A binder for this site on the DUF1934 domain-containing protein of Ligilactobacillus saerimneri faces a mixed surface: β-strands and loops carrying aliphatic and aromatic side chains among polar and charged ones. Covering nonpolar groups is generally favorable, but any polar group stripped of water needs a new partner.

Target sequence: MEKYDVQVEITTRQETHDKQVENYHRKFTGQLVNKGEATYIRYREEDGTRVMFKLVTDDQVMLTRTTGQHRTALQFDTTATKVTNHYHTPYGMIELVTRTTRLDHVLDLTKQPQGHLAIDYRLYQGISLLGEYKIRLQFKA

The starting design, a helical minibinder of 84 residues: MNLKFIQKIYKSMTLSKRFDFKVLFFVYKQTYGAKSPEDLAKALKQAIETMYKKGYLSKEKKEELIKDIDKGLKEVKKEKKKKQ

Predicted structure:
Amino acid sequence: MEKYDVQVEITTRQETHDKQVENYHRKFTGQLVNKGEATYIRYREEDGTRVMFKLVTDDQVMLTRTTGQHRTALQFDTTATKVTNHYHTPYGMIELVTRTTRLDHVLDLTKQPQGHLAIDYRLYQGISLLGEYKIRLQFKA
Amino acid sequence: MNLKFIQKIYKSMTLSKRFDFKVLFFVYKQTYGAKSPEDLAKALKQAIETMYKKGYLSKEKKEELIKDIDKGLKEVKKEKKKKQ
């Protein structure tokens, strides 16, 4: 298991079906972890929420967010038409569907780890489109 | 209740909590409808209450946001009266 302290810069863009666009940009101190066949990039947001990107394969990434005892996960898979994700609330489970249109990551782990991750997806509840999202993550040790 | 007001509600939240809020608000809009400012306010309040029950908001922050929603609803009603 190899572990590195990294600076993480994340940009997200959300576009609703009515073409309203929101952009967010944040920088964090976090970690890159190589364990087995997977690479993990993790950091804490300013409110203590733990965020983890698990790079499972070239075609599959899982994003996990944990606040207190509550955990949400979104799976992005370019080999599948769609992935159903379970979003839990005190009032029941909501099925959210991700349709991933781009998933790229480039990792340079030879000397000082650095790289980037790009994920484009659409998020649905049933047939209803919540939005189109673009995640761009850069990291450097 | 316009987009600018709704954005003000979540602007102070972290990226992760904004995602959760937007999902919840979208779901509750589908439940209560979005045909009136009152329906939208109901959906917003339910999203905030759910965030509170999940432990994402303190009781004080939840109450502050509920007051902001009520204030926003009053402003929308005043604008409707002026245009009638």

All structures here are computed, and each effect on binding is a judgment drawn from the modelled interface, not a measurement. Every mutant is made from and compared with the reference, the best design so far. Replacements are always in the binder.

The first mutant is L15K, at a helix 2 leucine that rests against target Y24. It is predicted to be strongly deleterious. No reliable bound arrangement emerges, plausibly because a charged amine is costly to bury where leucine covered an aromatic ring.

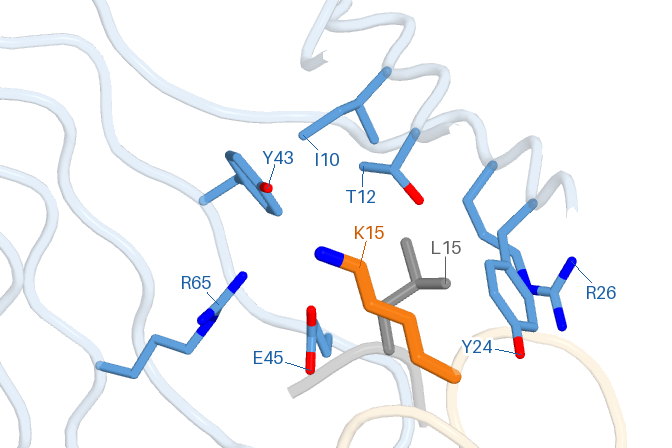
L15K overlaid on the reference pose, with the old side chain gray, the new one orange and target residues, including Y24, R26 and R65, blue. Each close-up shows one of several predicted models, with close polar atoms joined by dashes; the description keeps to bonds found in a majority of the models.

V23A shortens a helix 2 valine that touches target L96 and L130. The mutant is expected to be a much weaker binder. Its placement is uncertain, but alanine probably cannot reach far enough to fill the space between these leucines.

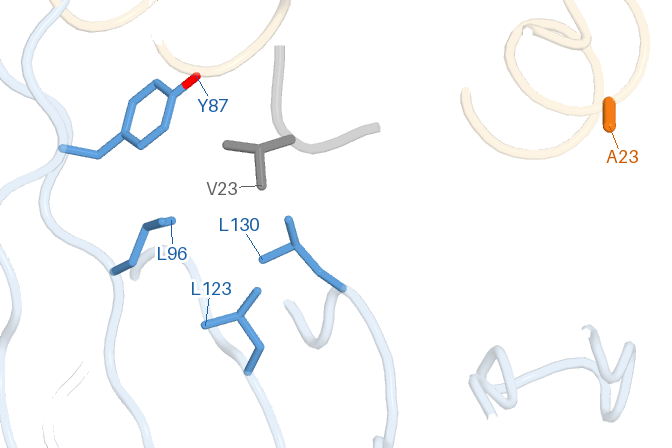
V23A overlaid on the reference pose, near target L96, L123 and L130.

T14V alters the loop before helix 2, where threonine lies along target E45, E46 and D47 and hydrogen-bonds to E45 and D47. The predicted effect is strongly deleterious, and the complex cannot be modelled with confidence. Valine is nearly the same shape as threonine, which points to the missing hydroxyl as the cause.

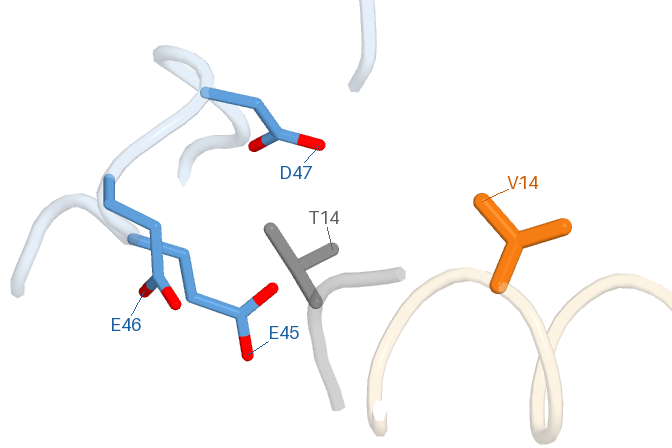
T14V superimposed on the reference, beside target E45, E46 and D47.

In F26R, arginine replaces a helix 2 ring that lies across target S128, L129 and L130. Much weaker binding is predicted. There is no dependable pose to inspect, though a flexible, charged side chain seems a poor substitute for a flat nonpolar face.

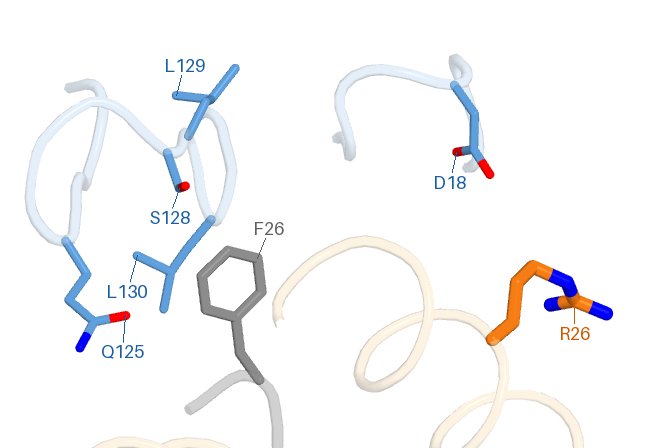
F26R overlaid on the reference pose, near target S128, L129 and L130.

L15F puts an aromatic ring in place of the leucine on target Y24. This is predicted to be deleterious. Phenylalanine touches target T12 as well as Y24, but binder Q7 loses its hydrogen bond to target E22, and binder K54 and Y56 separate from target P90 and H70, respectively. The larger group may shift how the whole binder sits.

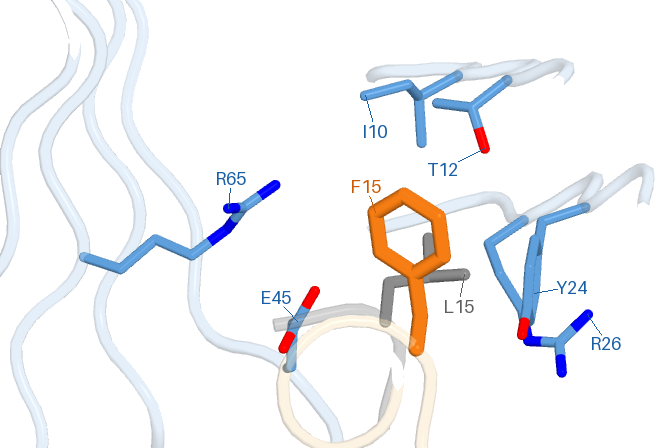
L15F among target T12, Y24, R26 and E45.

F26T exchanges the ring over target S128, L129 and L130 for a small, branched alcohol. A much weaker binder is expected. Threonine keeps only the contact with L130. Elsewhere, binder K22 loses its salt bridge to target E22, and binder T14 and K54 no longer pack against target E45 and H70. Reduced coverage at position 26 appears to loosen the wider interface.

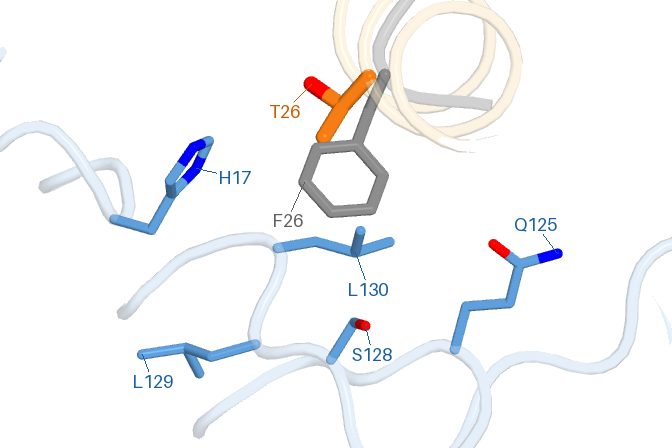
F26T with target H17, S128, L129 and L130.

R18E reverses the charge of a helix 2 arginine that leans on target Y24, close to the likewise positive target R26. It is predicted to be strongly deleterious, with no trustworthy binding geometry. The contacts do not explain this, since charge alone would favor glutamate beside R26.

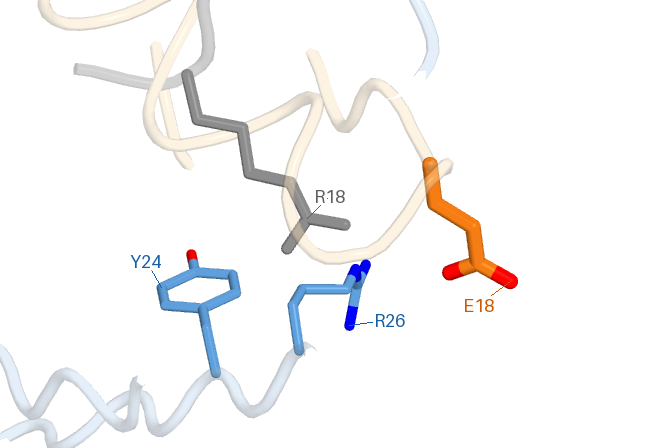
R18E superimposed on the reference, next to target Y24 and R26.

F26I places a branched hydrocarbon where phenylalanine meets target S128, L129 and L130. The mutant is expected to be a weaker binder. Isoleucine only grazes target T16 and L130, while binder V23 loses target L130 and binder Y56 loses target H70. Nonpolar character alone seems insufficient without the ring's reach and flatness.

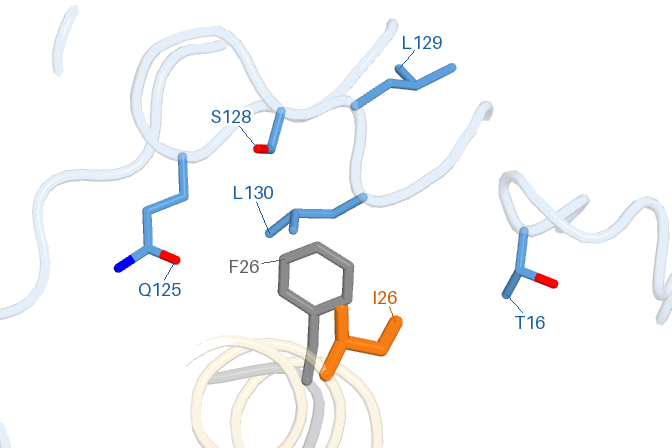
F26I with target T16, S128, L129 and L130.

F19Y+V23A adds a hydroxyl to the ring seated against target L74, L123 and Y133, and trims the valine on target L96 and L130. The pair is predicted to be strongly deleterious and yields no convincing complex. V23A does the same alone, so the effect of tyrosine remains unknown.

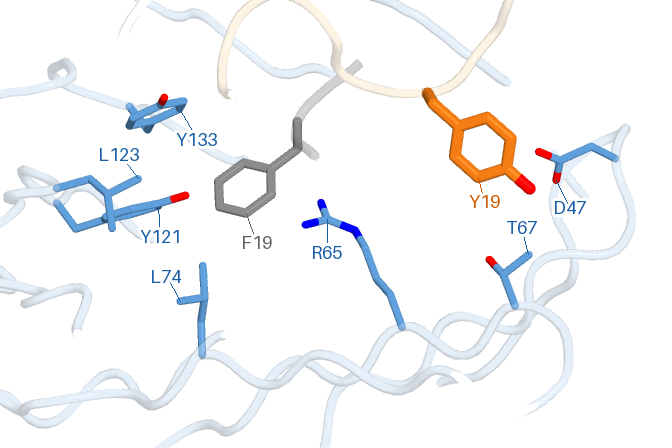
F19Y from the double mutant, overlaid on the reference pose near target L74, L123 and Y133.

Q7H+R18A changes a helix 1 glutamine that hydrogen-bonds to target E22, together with the arginine on target Y24. Binding is expected to be much weaker. The binder cannot be placed reliably, and although either interaction may have been lost, the replacements cannot be judged separately.

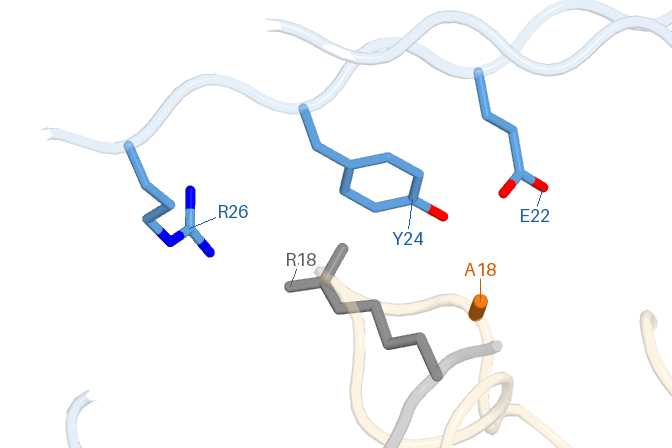
R18A from the double mutant, overlaid on the reference pose near target E22, Y24 and R26.

K54M replaces a helix 3 lysine that touches target H70 and P90, with a backbone hydrogen bond to H70 and a hydrogen bond to the main chain of target H88. It is predicted to be beneficial and becomes the reference. Methionine gives up those bonds but nestles among target H70, Y87 and P90. Binder F26 also gains target H17, while binder R18 leaves target Y24. An uncharged, flexible thioether probably suits this cluster of rings better than an amine that must shed water.

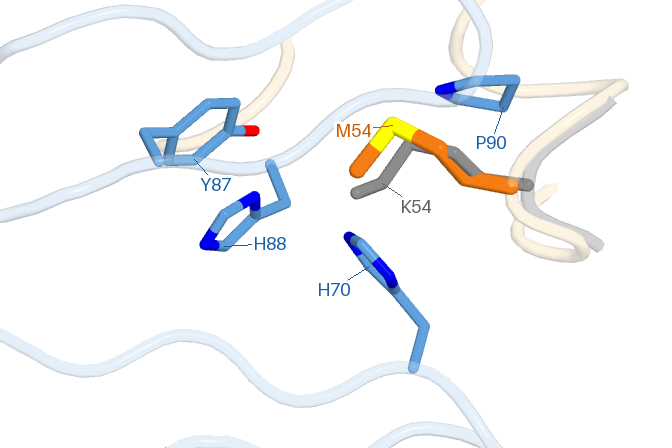
K54M among target H70, Y87, H88 and P90.

With M54 carried forward, L15N alters a leucine that now touches target T12 and Y24 and makes a backbone hydrogen bond to Y24. The prediction is strongly deleterious, and the bound arrangement is unresolved. Asparagine is close to leucine in size but polar. Taken with lysine and phenylalanine, this suggests a need for a nonpolar group of moderate bulk.

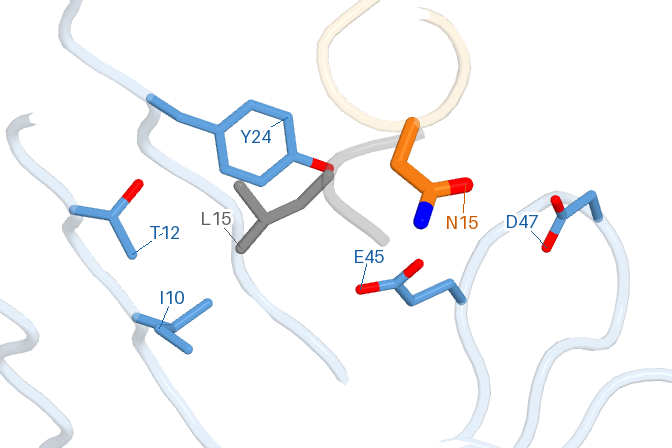
L15N superimposed on the reference, near target I10, T12 and Y24.

T50Y enlarges a helix 3 threonine that sits against target T89 and Y91. This mutant is expected to be a much weaker binder. Tyrosine retains Y91 but loses T89. Binder R18 regains target Y24, yet binder L15 loses its backbone bond to that residue, and binder L24 and F26 part from target Y87 and H17. The ring is probably too bulky to let the helices settle.

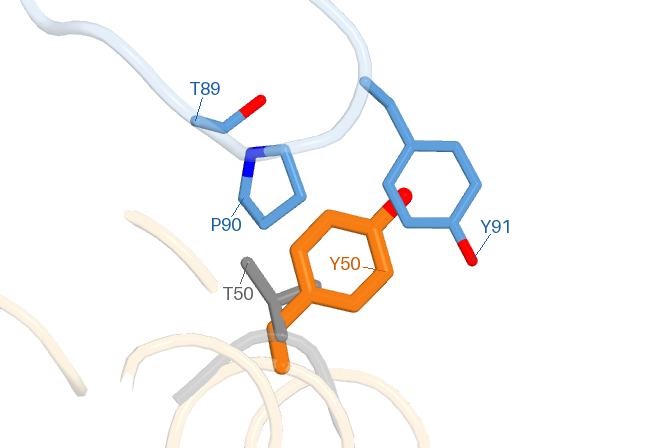
T50Y beside target T89, P90 and Y91.

Y10V+L15N replaces both a helix 1 tyrosine that touches and hydrogen-bonds to target E22 and the leucine on target T12 and Y24. Together they are predicted to be strongly deleterious, leaving no credible pose. L15N is enough for that result, so the contribution of Y10V is unclear.

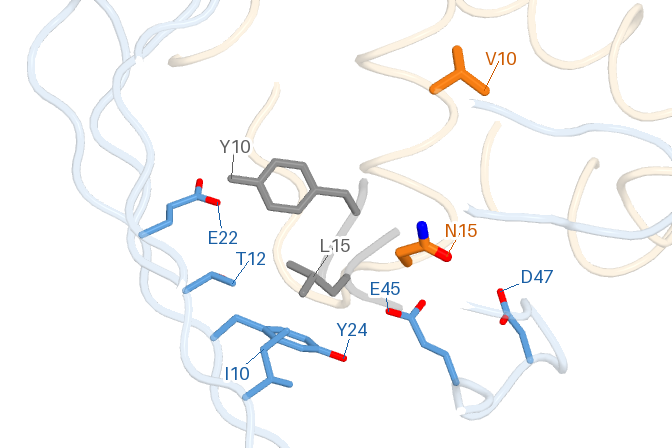
Y10V+L15N overlaid on the reference pose, near target T12, E22 and Y24.

F26Q substitutes an amide for the ring, which in this reference contacts target H17, S128, L129 and L130. Far weaker binding is expected, and the modelled placement is doubtful. Glutamine has length, but presumably offers too little nonpolar surface to the target's leucines.

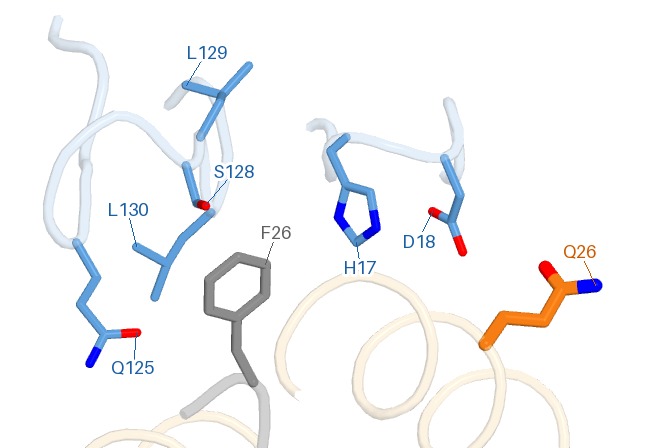
F26Q superimposed on the reference, with target H17, S128, L129 and L130.

E49D shortens a helix 3 glutamate that just brushes target Y91. It is predicted to be about neutral and is not carried forward. Aspartate forms a hydrogen bond to Y91, but at the margin of an interface such a bond may do little more than replace one to water.

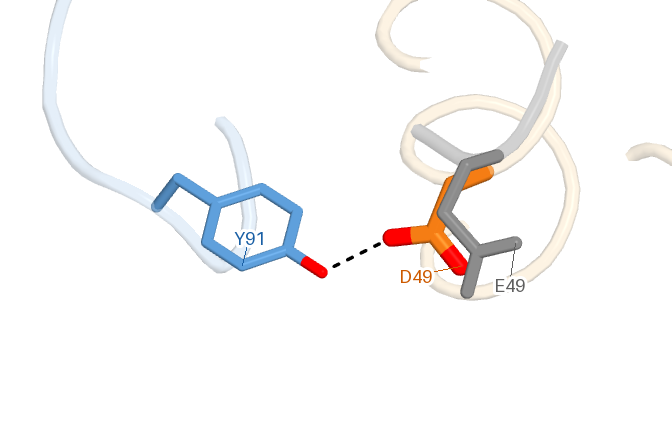
E49D next to target Y91.

F26A leaves a methyl group where the ring meets target H17, S128, L129 and L130. The replacement is predicted to be strongly deleterious. No well-defined complex results, and the likely cause, as with the other replacements here, is the loss of broad nonpolar coverage.

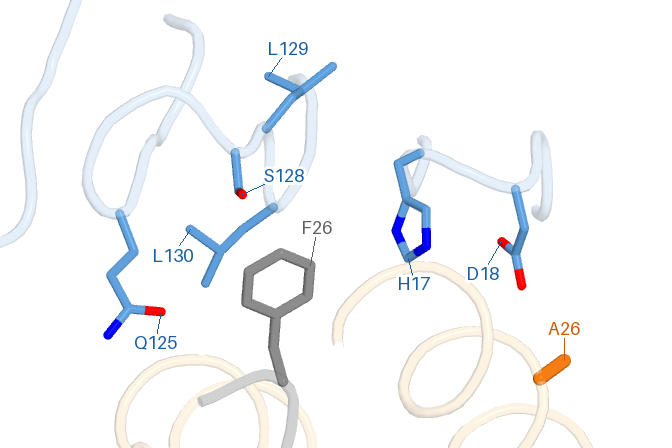
F26A overlaid on the reference pose, with target H17, S128, L129 and L130.

K17R+Q30R alters both ends of helix 2, where K17 lies against target D47 in a salt bridge and Q30 hydrogen-bonds to target S128. The mutant is expected to be a stronger binder and becomes the reference. Binder R17 keeps the salt bridge and adds hydrogen bonds to target T49 and T67, while binder R30 bonds to target Q125 as well as S128. Binder M54 gains target T89, although binder T14 loses its hydrogen bond to target D47 and binder D20 its packing against target Y87. Arginine's long reach and branched guanidinium probably help it bridge neighboring polar groups, but neither replacement can be credited alone.

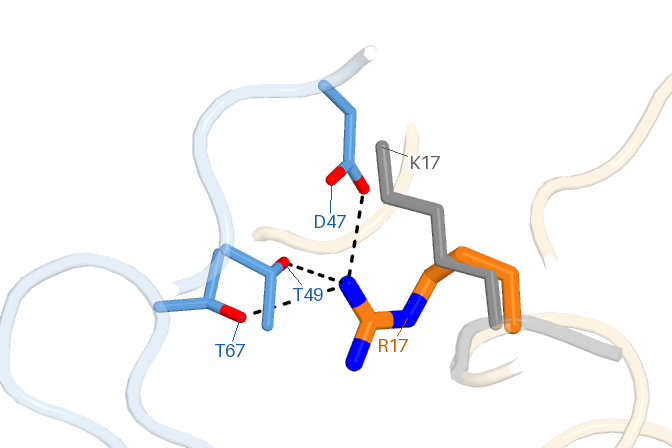
K17R from the double mutant, with target D47, T49 and T67.

The best design overall is K17R+Q30R+K54M. Its interface is modelled with confidence, and it is expected to be a much stronger binder than the starting design.

Final sequence: MNLKFIQKIYKSMTLSRRFDFKVLFFVYKRTYGAKSPEDLAKALKQAIETMYKMGYLSKEKKEELIKDIDKGLKEVKKEKKKKQ

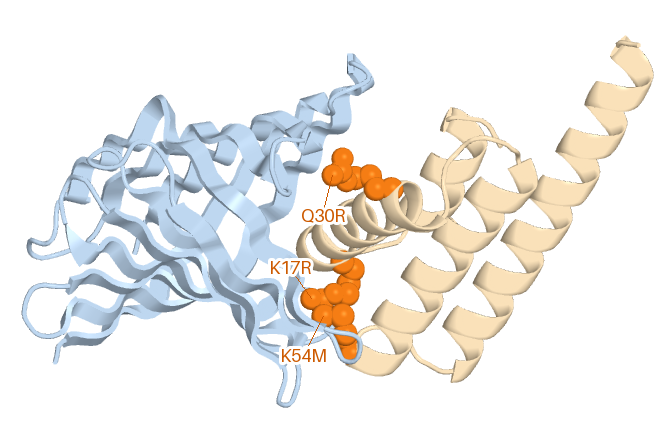
The final complex, with the target pale blue, the binder pale orange and the side chains from K17R, Q30R and K54M as orange spheres.

The predictions favor a binder that lays closely fitted nonpolar side chains from helix 2 across the target's strands. That means leucine at 15 against target T12 and Y24, valine at 23 against target L96 and L130, and phenylalanine at 26 over target S128 to L130. Binder F19 joins this row at target L74, L123 and Y133, though it is never varied alone. On helix 3, they favor compact threonine at 50 and methionine at 54, around target Y87 to Y91.

Around that core, the preferred polar groups are a hydroxyl at binder position 14 for target E45 and, as a pair, arginines at 17 and 30 reaching target D47, T49, T67, Q125 and S128. Binder R18 is best retained, for reasons the contacts leave open. The predictions argue against polar or larger residues at 15, truncation at 23, loss of the ring at 26 and a bulky aromatic at 50. They also favor judging the whole interface, since a new local contact can bring no benefit or come with losses elsewhere.